Researcher: A phenylalanine sits on a loop of our target, a bacterial acetyltransferase, at a site mixing hydrophobic and charged residues. The binder is a nanobody, numbered sequentially rather than by an antibody scheme.

Target: MDLAKMLASIKIERRAELVTVVSLPEPVAQGDGVHAVLTEVEGTTVITTLDEAERRGWPANFVAVWLTVQVHSSLEAVGLTAAISRALTERQIPCNVLAGFYHDHLLVPVDRADEAVATLESLAEPAN

Starting nanobody: QVQLVESGGGLVQAGGSLRLSCAASGFTFSTSLMGWYRQAPGKEREFVAAILLDDGSTYYADSVKGRFTISRDNAKNTVYLQMNSLKPEDTAVYYCAVRIRPSGRPGYYERYWGQGTQVTVSS

Here is the predicted structure of the unmutated complex.
Amino acid sequence: MDLAKMLASIKIERRAELVTVVSLPEPVAQGDGVHAVLTEVEGTTVITTLDEAERRGWPANFVAVWLTVQVHSSLEAVGLTAAISRALTERQIPCNVLAGFYHDHLLVPVDRADEAVATLESLAEPAN
Amino acid sequence: QVQLVESGGGLVQAGGSLRLSCAASGFTFSTSLMGWYRQAPGKEREFVAAILLDDGSTYYADSVKGRFTISRDNAKNTVYLQMNSLKPEDTAVYYCAVRIRPSGRPGYYERYWGQGTQVTVSS
């Protein structure tokens, strides 16, 4: 599927729960509100709901919304991630990308989430 | 300094309603993320609801969705939690919390807690 077709069919699913990103010195299992875990040299990066972070006593200073790009394009897509990132960069919206097997996922600051969704959904509109 | 004053807690029968209020001062209200958490005896504190005060976007825990409504009155620097169809499982101390963006960095907040108000739902 070419980039133009992927962009024309782009749909953004917004999760209802707010999330945060923390770095922990110990390994953490996925499950419940812990949605993603990434091992880094500095520690374990954990993406989790605010509710789960509160239950665990984890610091939750960064608050984000989880967006899912509904196009099946994850590992072999050419240009989709670049187009998404460019669109958000032009609006100065921070974005953290998670490359899933089936979908790209984005974490955007909660205070920029409505603007981010509108920006990305505008990529499906015909060029003027 | 940040101050959060909760009110509206009390004893209510199952199926009843309560409205909690949180009056806020000492920070820029309009760019804050405010919300409610609760803690039942012997349990960890859990998220209930939040509202982003600049655009009014609301967020709810699954356990309260459809029964609780968070709202705001910007003129009074106050956030409300309307709790309907209350169940004994909703019995808890309810805490107001605010997340403030002191640096203006998107998504980065410092959190402050209120002292809490008791809600008791009898069967």
């Amino acid at each position: 599927m070419d980039l133009a077709k992927m962009l024309a069919s782009i749909k953004i699913e917004r999760r209802a729960e707010l999330v945060t990103v923390v770095s922990l010195p110990e390994p953490v299992a996925q499950g419940d509100g812990v949605h993603a875990v990434l091992t880094e040299v500095e520690g374990t990066t954990v993406i989790t709901t605010l509710d789960e972070a509160e239950r665990r006593g984890w610091p939750a200073n960064f608050v984000a919304v989880w967006l899912t790009v509904q196009v099946h394009s994850s590992l072999e897509a050419v240009g989709l991630t670049a187009a998404i990132s460019r669109a958000l960069t032009e609006r100065q919206i921070p974005c953290n990308v998670l490359a899933g097997f089936y979908h790209d996922h984005l974490l955007v600051p909660v205070d920029r989430a409505d603007e981010a969704v509108a920006t990305l959904e505008s990529l499906a509109e015909p060029a003027n | 300094q940040v101050q959060l004053v909760e009110s509206g807690g009390g004893l209510v029968q199952a199926g009843g309603s309560l409205r909690l209020s949180c009056a806020a001062s000492g920070f820029t209200f309009s760019t804050s993320l405010m919300g409610w958490y609760r803690q039942a005896p012997g349990k960890e504190r859990e998220f209930v609801a939040a509202i982003l005060l600049d655009d009014g976007s609301t967020y709810y825990a699954d356990s309260v969705k459809g029964r609780f409504t968070i709202s705001r009155d910007n003129a009074k620097n106050t956030v409300y939690l309307q709790m309907n169809s209350l169940k004994p499982e909703d019995t808890a101390v309810y805490y107001c919390a605010v997340r403030i963006r002191p640096s203006g960095r998107p998504g980065y907040y410092e959190r402050y807690w209120g002292q809490g108000t008791q809600v008791t739902v009898s069967s």

Modeller: Every structure here, and every verdict on binding, is computed rather than measured. That phenylalanine is target Phe62. The nanobody's CDR3 loop rests against it and pairs backbones with its neighbours, Asn61 and Val63.

Researcher: What about aspartate in place of Leu52, methionine in place of Tyr59 and valine in place of Tyr108 in the nanobody?

Modeller: That mutant is a far poorer predicted binder, with no reliable pose. Originally, Leu52 touches target Val110 and Asp111, Tyr59 hydrogen-bonds to target Arg14, and Tyr108 lies against target Phe62. Lost packing or repulsion between aspartates could be responsible.

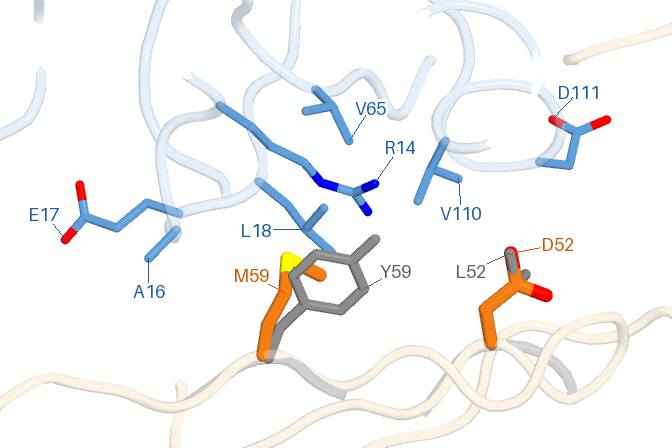
Binder Met59 and Asp52 (orange) overlay the old side chains (gray) in the earlier pose, near target Arg14, Val110 and Asp111 (blue). Here and below, any dashes link polar atoms that lie close in one sampled model; only those that persist from model to model count as bonds in the text.

Researcher: And aspartate in place of Thr31, tyrosine in place of Arg99 and lysine in place of Arg111?

Modeller: It underperforms in silico. Binder position 31 makes no lasting contact either way, Lys111 preserves the salt bridge to target Glu54, and Tyr99 packs against target Val63, which arginine only grazes. Binder Leu52 loses target Val110, but no single cause emerges.

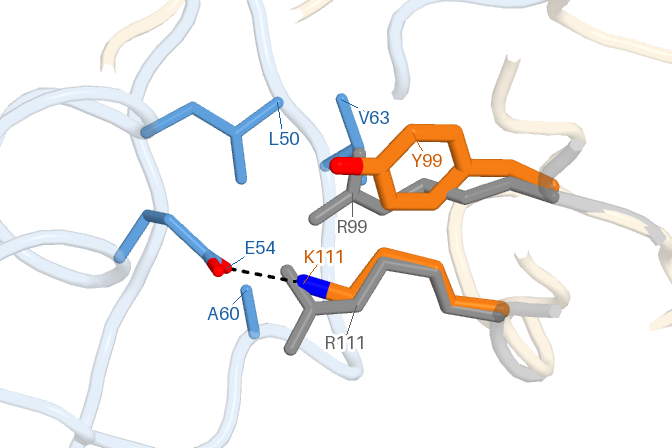
Binder substitutions Tyr99 and Lys111 appear with target Glu54 and Val63.

Researcher: Isoleucine in place of Leu52, phenylalanine in place of Tyr59 and aspartate in place of Gly107?

Modeller: Together they are expected to hurt badly, leaving no dependable pose. Phenylalanine lacks tyrosine's hydrogen-bonding hydroxyl. Binder Gly107 bonds through its backbone to target Val63 and Asp111, so an acid there may be repelled.

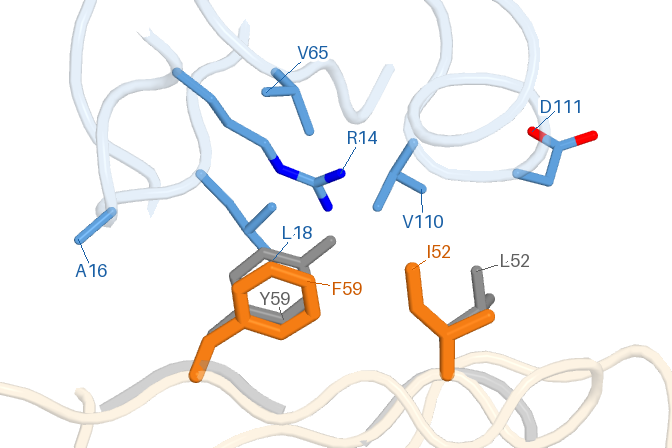
Binder substitutions Phe59 and Ile52 overlay the earlier pose near target Arg14 and Val110.

Researcher: What does tyrosine in place of Arg99 do alone?

Modeller: It makes a much poorer predicted binder that cannot be placed confidently. This CDR3 arginine only brushes target Leu50, Ala60 and Val63, so its contacts don't explain the drop.

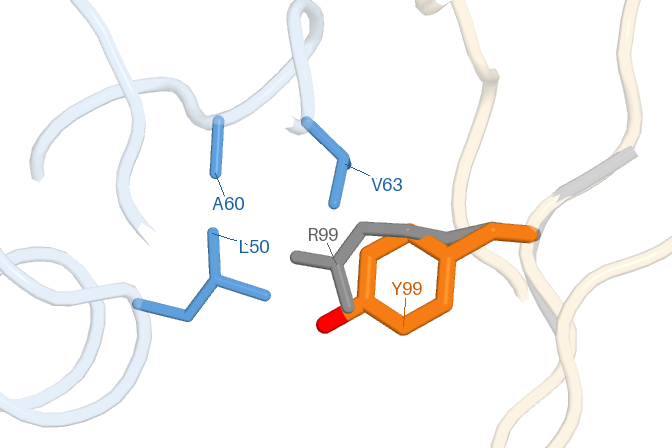
Tyrosine replaces binder Arg99 near target Leu50, Ala60 and Val63.

Researcher: Asparagine in place of Ser57, phenylalanine in place of Pro106 and glutamate in place of Gly107?

Modeller: This mutant underperforms severely in silico, and its pose is uncertain. Binder Ser57 hardly reaches target Asp114, but Pro106 nestles against target Pro94 and Pro109. Losing that fit, or again bringing an acid near target Asp111, may unseat CDR3.

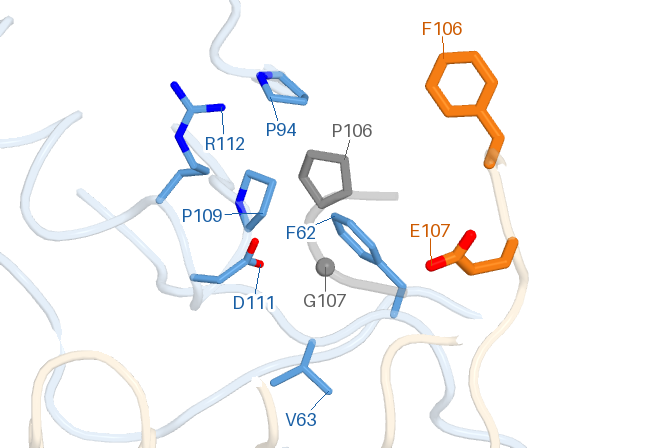
Binder substitutions Phe106 and Glu107 overlay the earlier pose near target Pro94, Pro109 and Asp111.

Researcher: Within CDR2, glutamate in place of Leu52, aspartate in place of Ser57 and asparagine in place of Tyr59?

Modeller: Predicted binding is far poorer, with no settled pose. The new acids would lie near target Asp111 and Asp114, and asparagine probably cannot cover target Leu18 and Val110 as tyrosine's ring does.

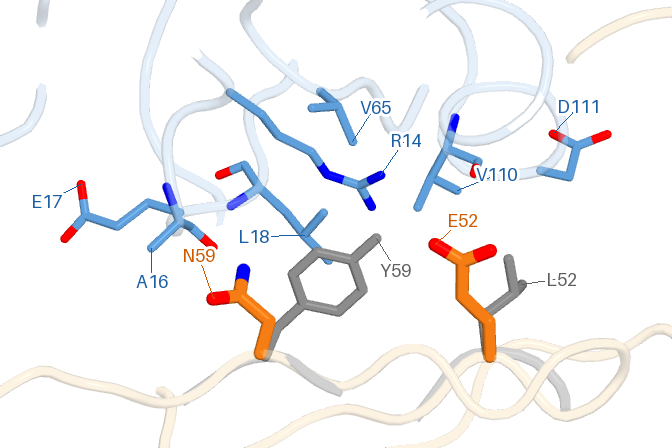
Binder substitutions Asn59 and Glu52 overlay the earlier pose near target Leu18, Val110 and Asp111.

Researcher: Phenylalanine in place of both Leu33 and Tyr108, with tryptophan in place of Tyr109?

Modeller: That is expected to hurt greatly, and no trustworthy pose emerges. Binder Tyr109 packs against target Val63 and Val110, which CDR1's Leu33 also skims, so larger rings may crowd that shared patch.

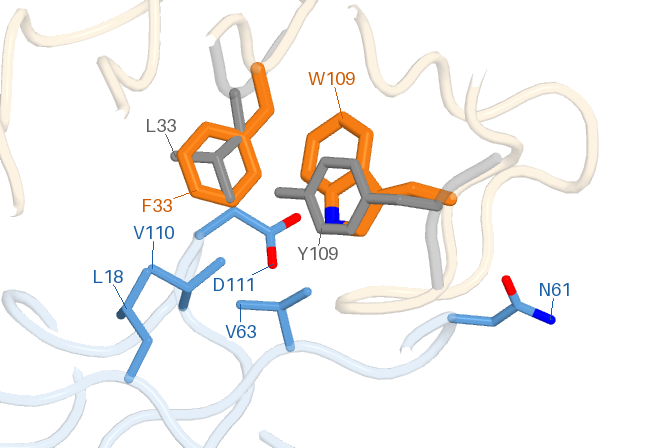
Binder substitutions Trp109 and Phe33 appear with target Leu18, Val63 and Val110.

Researcher: Tryptophan in place of both Leu53 and Tyr109, with serine in place of Pro106?

Modeller: It is a far poorer predicted binder, its placement unresolved. Binder Leu53 has no stable contact to lose. Serine may forfeit the packing between prolines, and Trp109 may disturb the backbone pairing with target Asn61.

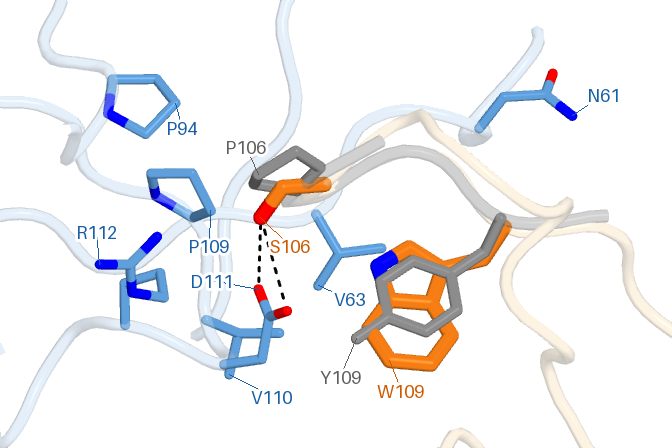
Binder substitutions Trp109 and Ser106 appear with target Asn61, Val63, Pro94 and Pro109.

Researcher: Just serine in place of Gly107?

Modeller: The mutant underperforms in silico. Serine keeps the backbone bond to target Val63 and adds contact with target Phe62, but loses glycine's bond to target Asp111. Binder Arg101, Pro106 and Tyr109 each shed some packing, suggesting a loop shift that outweighs new polar contacts elsewhere.

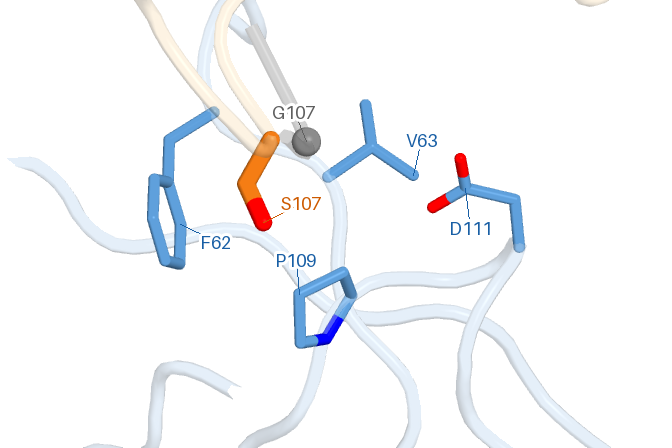
Serine replaces binder Gly107 near target Phe62, Val63 and Asp111.

Researcher: And phenylalanine in place of Leu33 by itself?

Modeller: It is expected to hurt. The ring presses on target Leu18 and Val63, which leucine only skims. Although binder Arg99 gains a salt bridge, Tyr59 loses target Val110 and Trp113 loses target Glu54, so the bulk may displace other contacts.

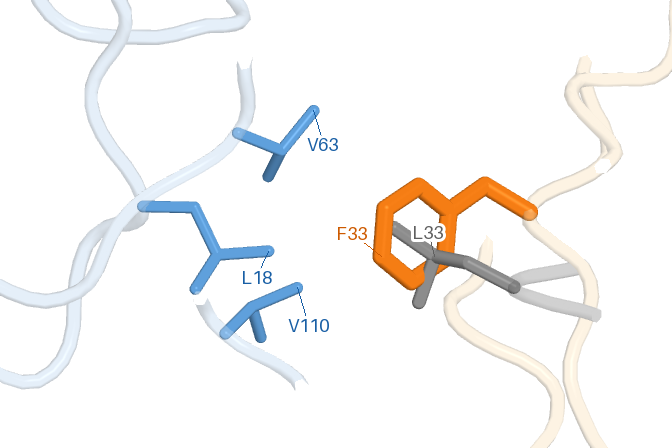
Phenylalanine replaces binder Leu33 near target Leu18, Val63 and Val110.

Researcher: Leucine in place of Asp55, phenylalanine in place of Tyr59 and arginine in place of Tyr109?

Modeller: In silico it underperforms heavily, without a credible pose. Removing an acid near target Asp114 should ease repulsion, but the hydroxyl near target Arg14 goes too, and arginine brings charge to target Val63 and Val110. The working design remains the starting nanobody.

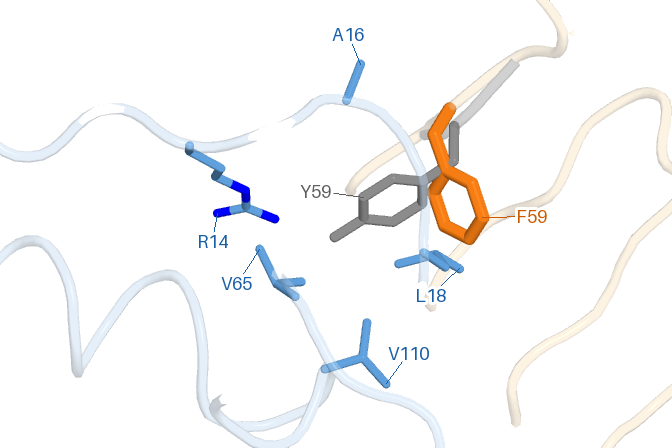
Binder substitution Phe59 overlays the earlier pose near target Arg14, Leu18 and Val110.

Researcher: Isoleucine in place of Pro102, in CDR3?

Modeller: That is a better predicted binder and becomes the working design. Neither residue touches the target consistently, and binder Arg101 loses packing against target Asp111, so contacts don't explain the gain. Removing proline may relax the loop.

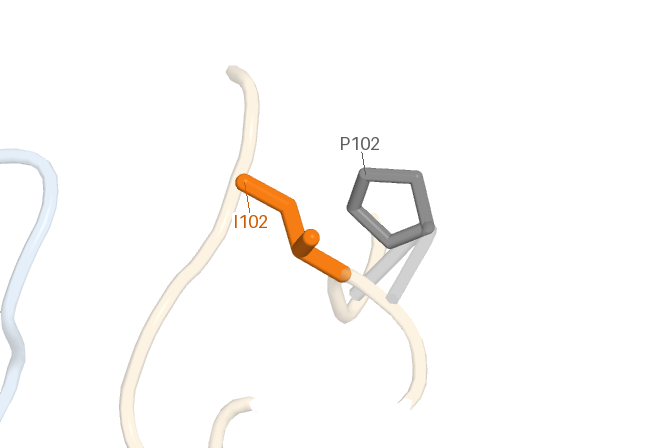
Isoleucine replaces binder Pro102, with no target residue close enough to draw.

Researcher: On that background, asparagine in place of Asp54, tyrosine in place of Arg99 and phenylalanine in place of Tyr109?

Modeller: The combination is expected to help, and all three carry forward. Binder Asn54 removes a charge at the edge of target Asp111. Tyr99 trades a hydrogen bond to target Ala60's backbone for packing against target Val63, while Phe109 retains its packing and bonds further to target Asn61. Credit can't be divided, but Tyr99, so damaging alone, appears to depend on context.

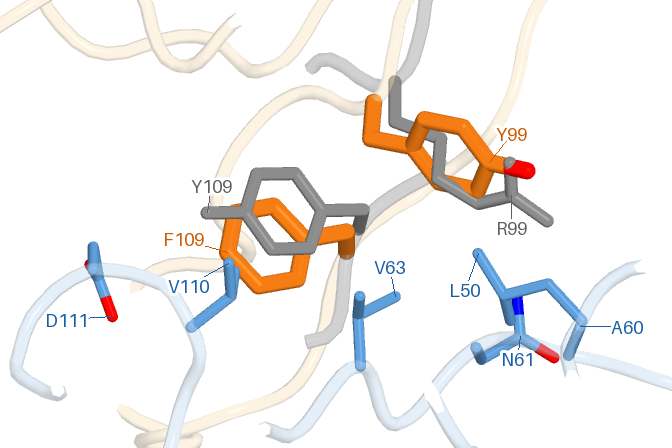
Binder substitutions Phe109 and Tyr99 appear with target Ala60, Asn61 and Val63.

Researcher: Tryptophan in place of Leu33?

Modeller: It is a poorer predicted binder than the working design. Leucine now touches target Leu18, and tryptophan adds target Val63 and Val110, while binder Leu52 shifts from target Asp111 to Val110. As with phenylalanine, the ring may be too large.

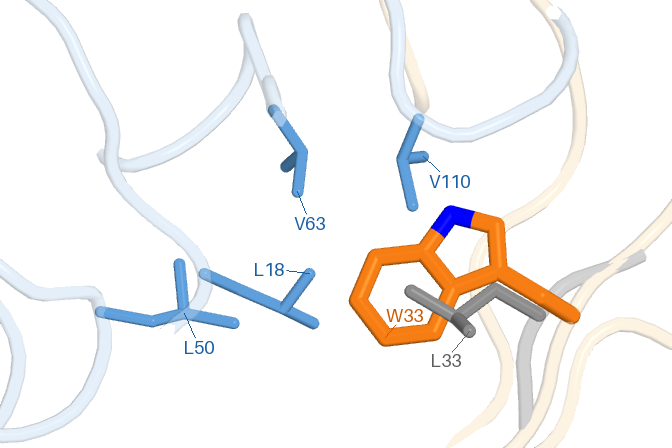
Tryptophan replaces binder Leu33 near target Leu18, Val63 and Val110.

Researcher: Isoleucine in place of both Leu52 and Arg111, with serine in place of Gly107?

Modeller: This mutant outperforms the working design in silico and replaces it. Binder Ile52 reaches target Val110 as well as Asp111, and Ile111 exchanges the salt bridge to target Glu54 for packing against target Ala60. Binder Asn54 gains a hydrogen bond to target Asp111. Ser107 again touches target Phe62, and may be tolerated now because glycine's bond to target Asp111 is already gone.

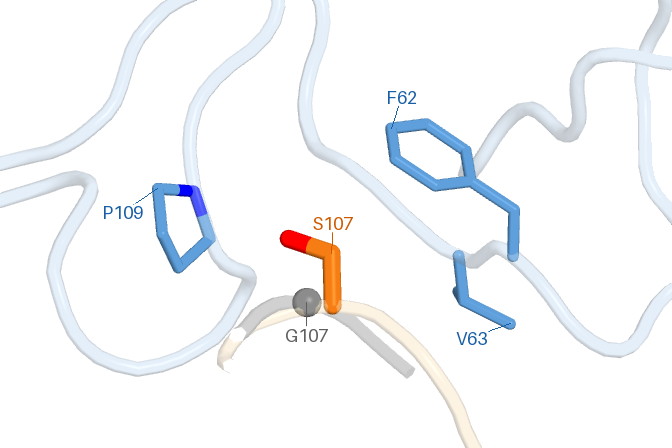
Serine replaces binder Gly107 near target Phe62, Val63 and Pro109.

Researcher: Which design is best overall?

Modeller: That one, a far better predicted binder than the start, with a confidently modelled interface. It carries Ile52, Asn54, Tyr99, Ile102, Ser107, Phe109 and Ile111.

Its sequence: QVQLVESGGGLVQAGGSLRLSCAASGFTFSTSLMGWYRQAPGKEREFVAAIILNDGSTYYADSVKGRFTISRDNAKNTVYLQMNSLKPEDTAVYYCAVYIRISGRPSYFEIYWGQGTQVTVSS

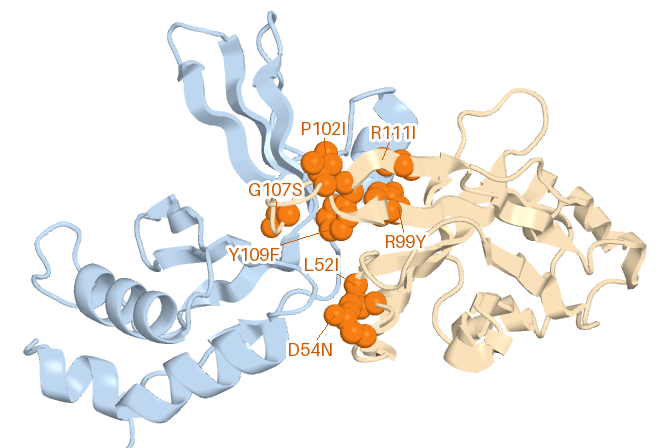
The whole complex shows the target in pale blue and the binder in pale orange, with substituted side chains as orange spheres.

Researcher: So what does this target want from a binder?

Modeller: The predictions favor a CDR3 that pairs backbones with target Asn61 and Val63, using proline at binder position 106, a small uncharged residue at 107, and tyrosine-sized rings at 108 and 109. Around target Asp111, they favor binder Arg101 for a salt bridge, an aliphatic residue at 52 and a neutral hydrogen-bond donor at 54. They also favor keeping binder Tyr59 against target Arg14 and Leu18, although it is never changed alone. Framework aromatics Tyr37, Phe47 and Trp113, never varied, cover target Asp51 and Glu54.

The predictions argue against aromatic bulk at binder position 33 and, from combined substitutions only, against acids at 52 or 107 and tryptophan or arginine at 109. Binder Tyr99 and Ser107 are favored only alongside other substitutions.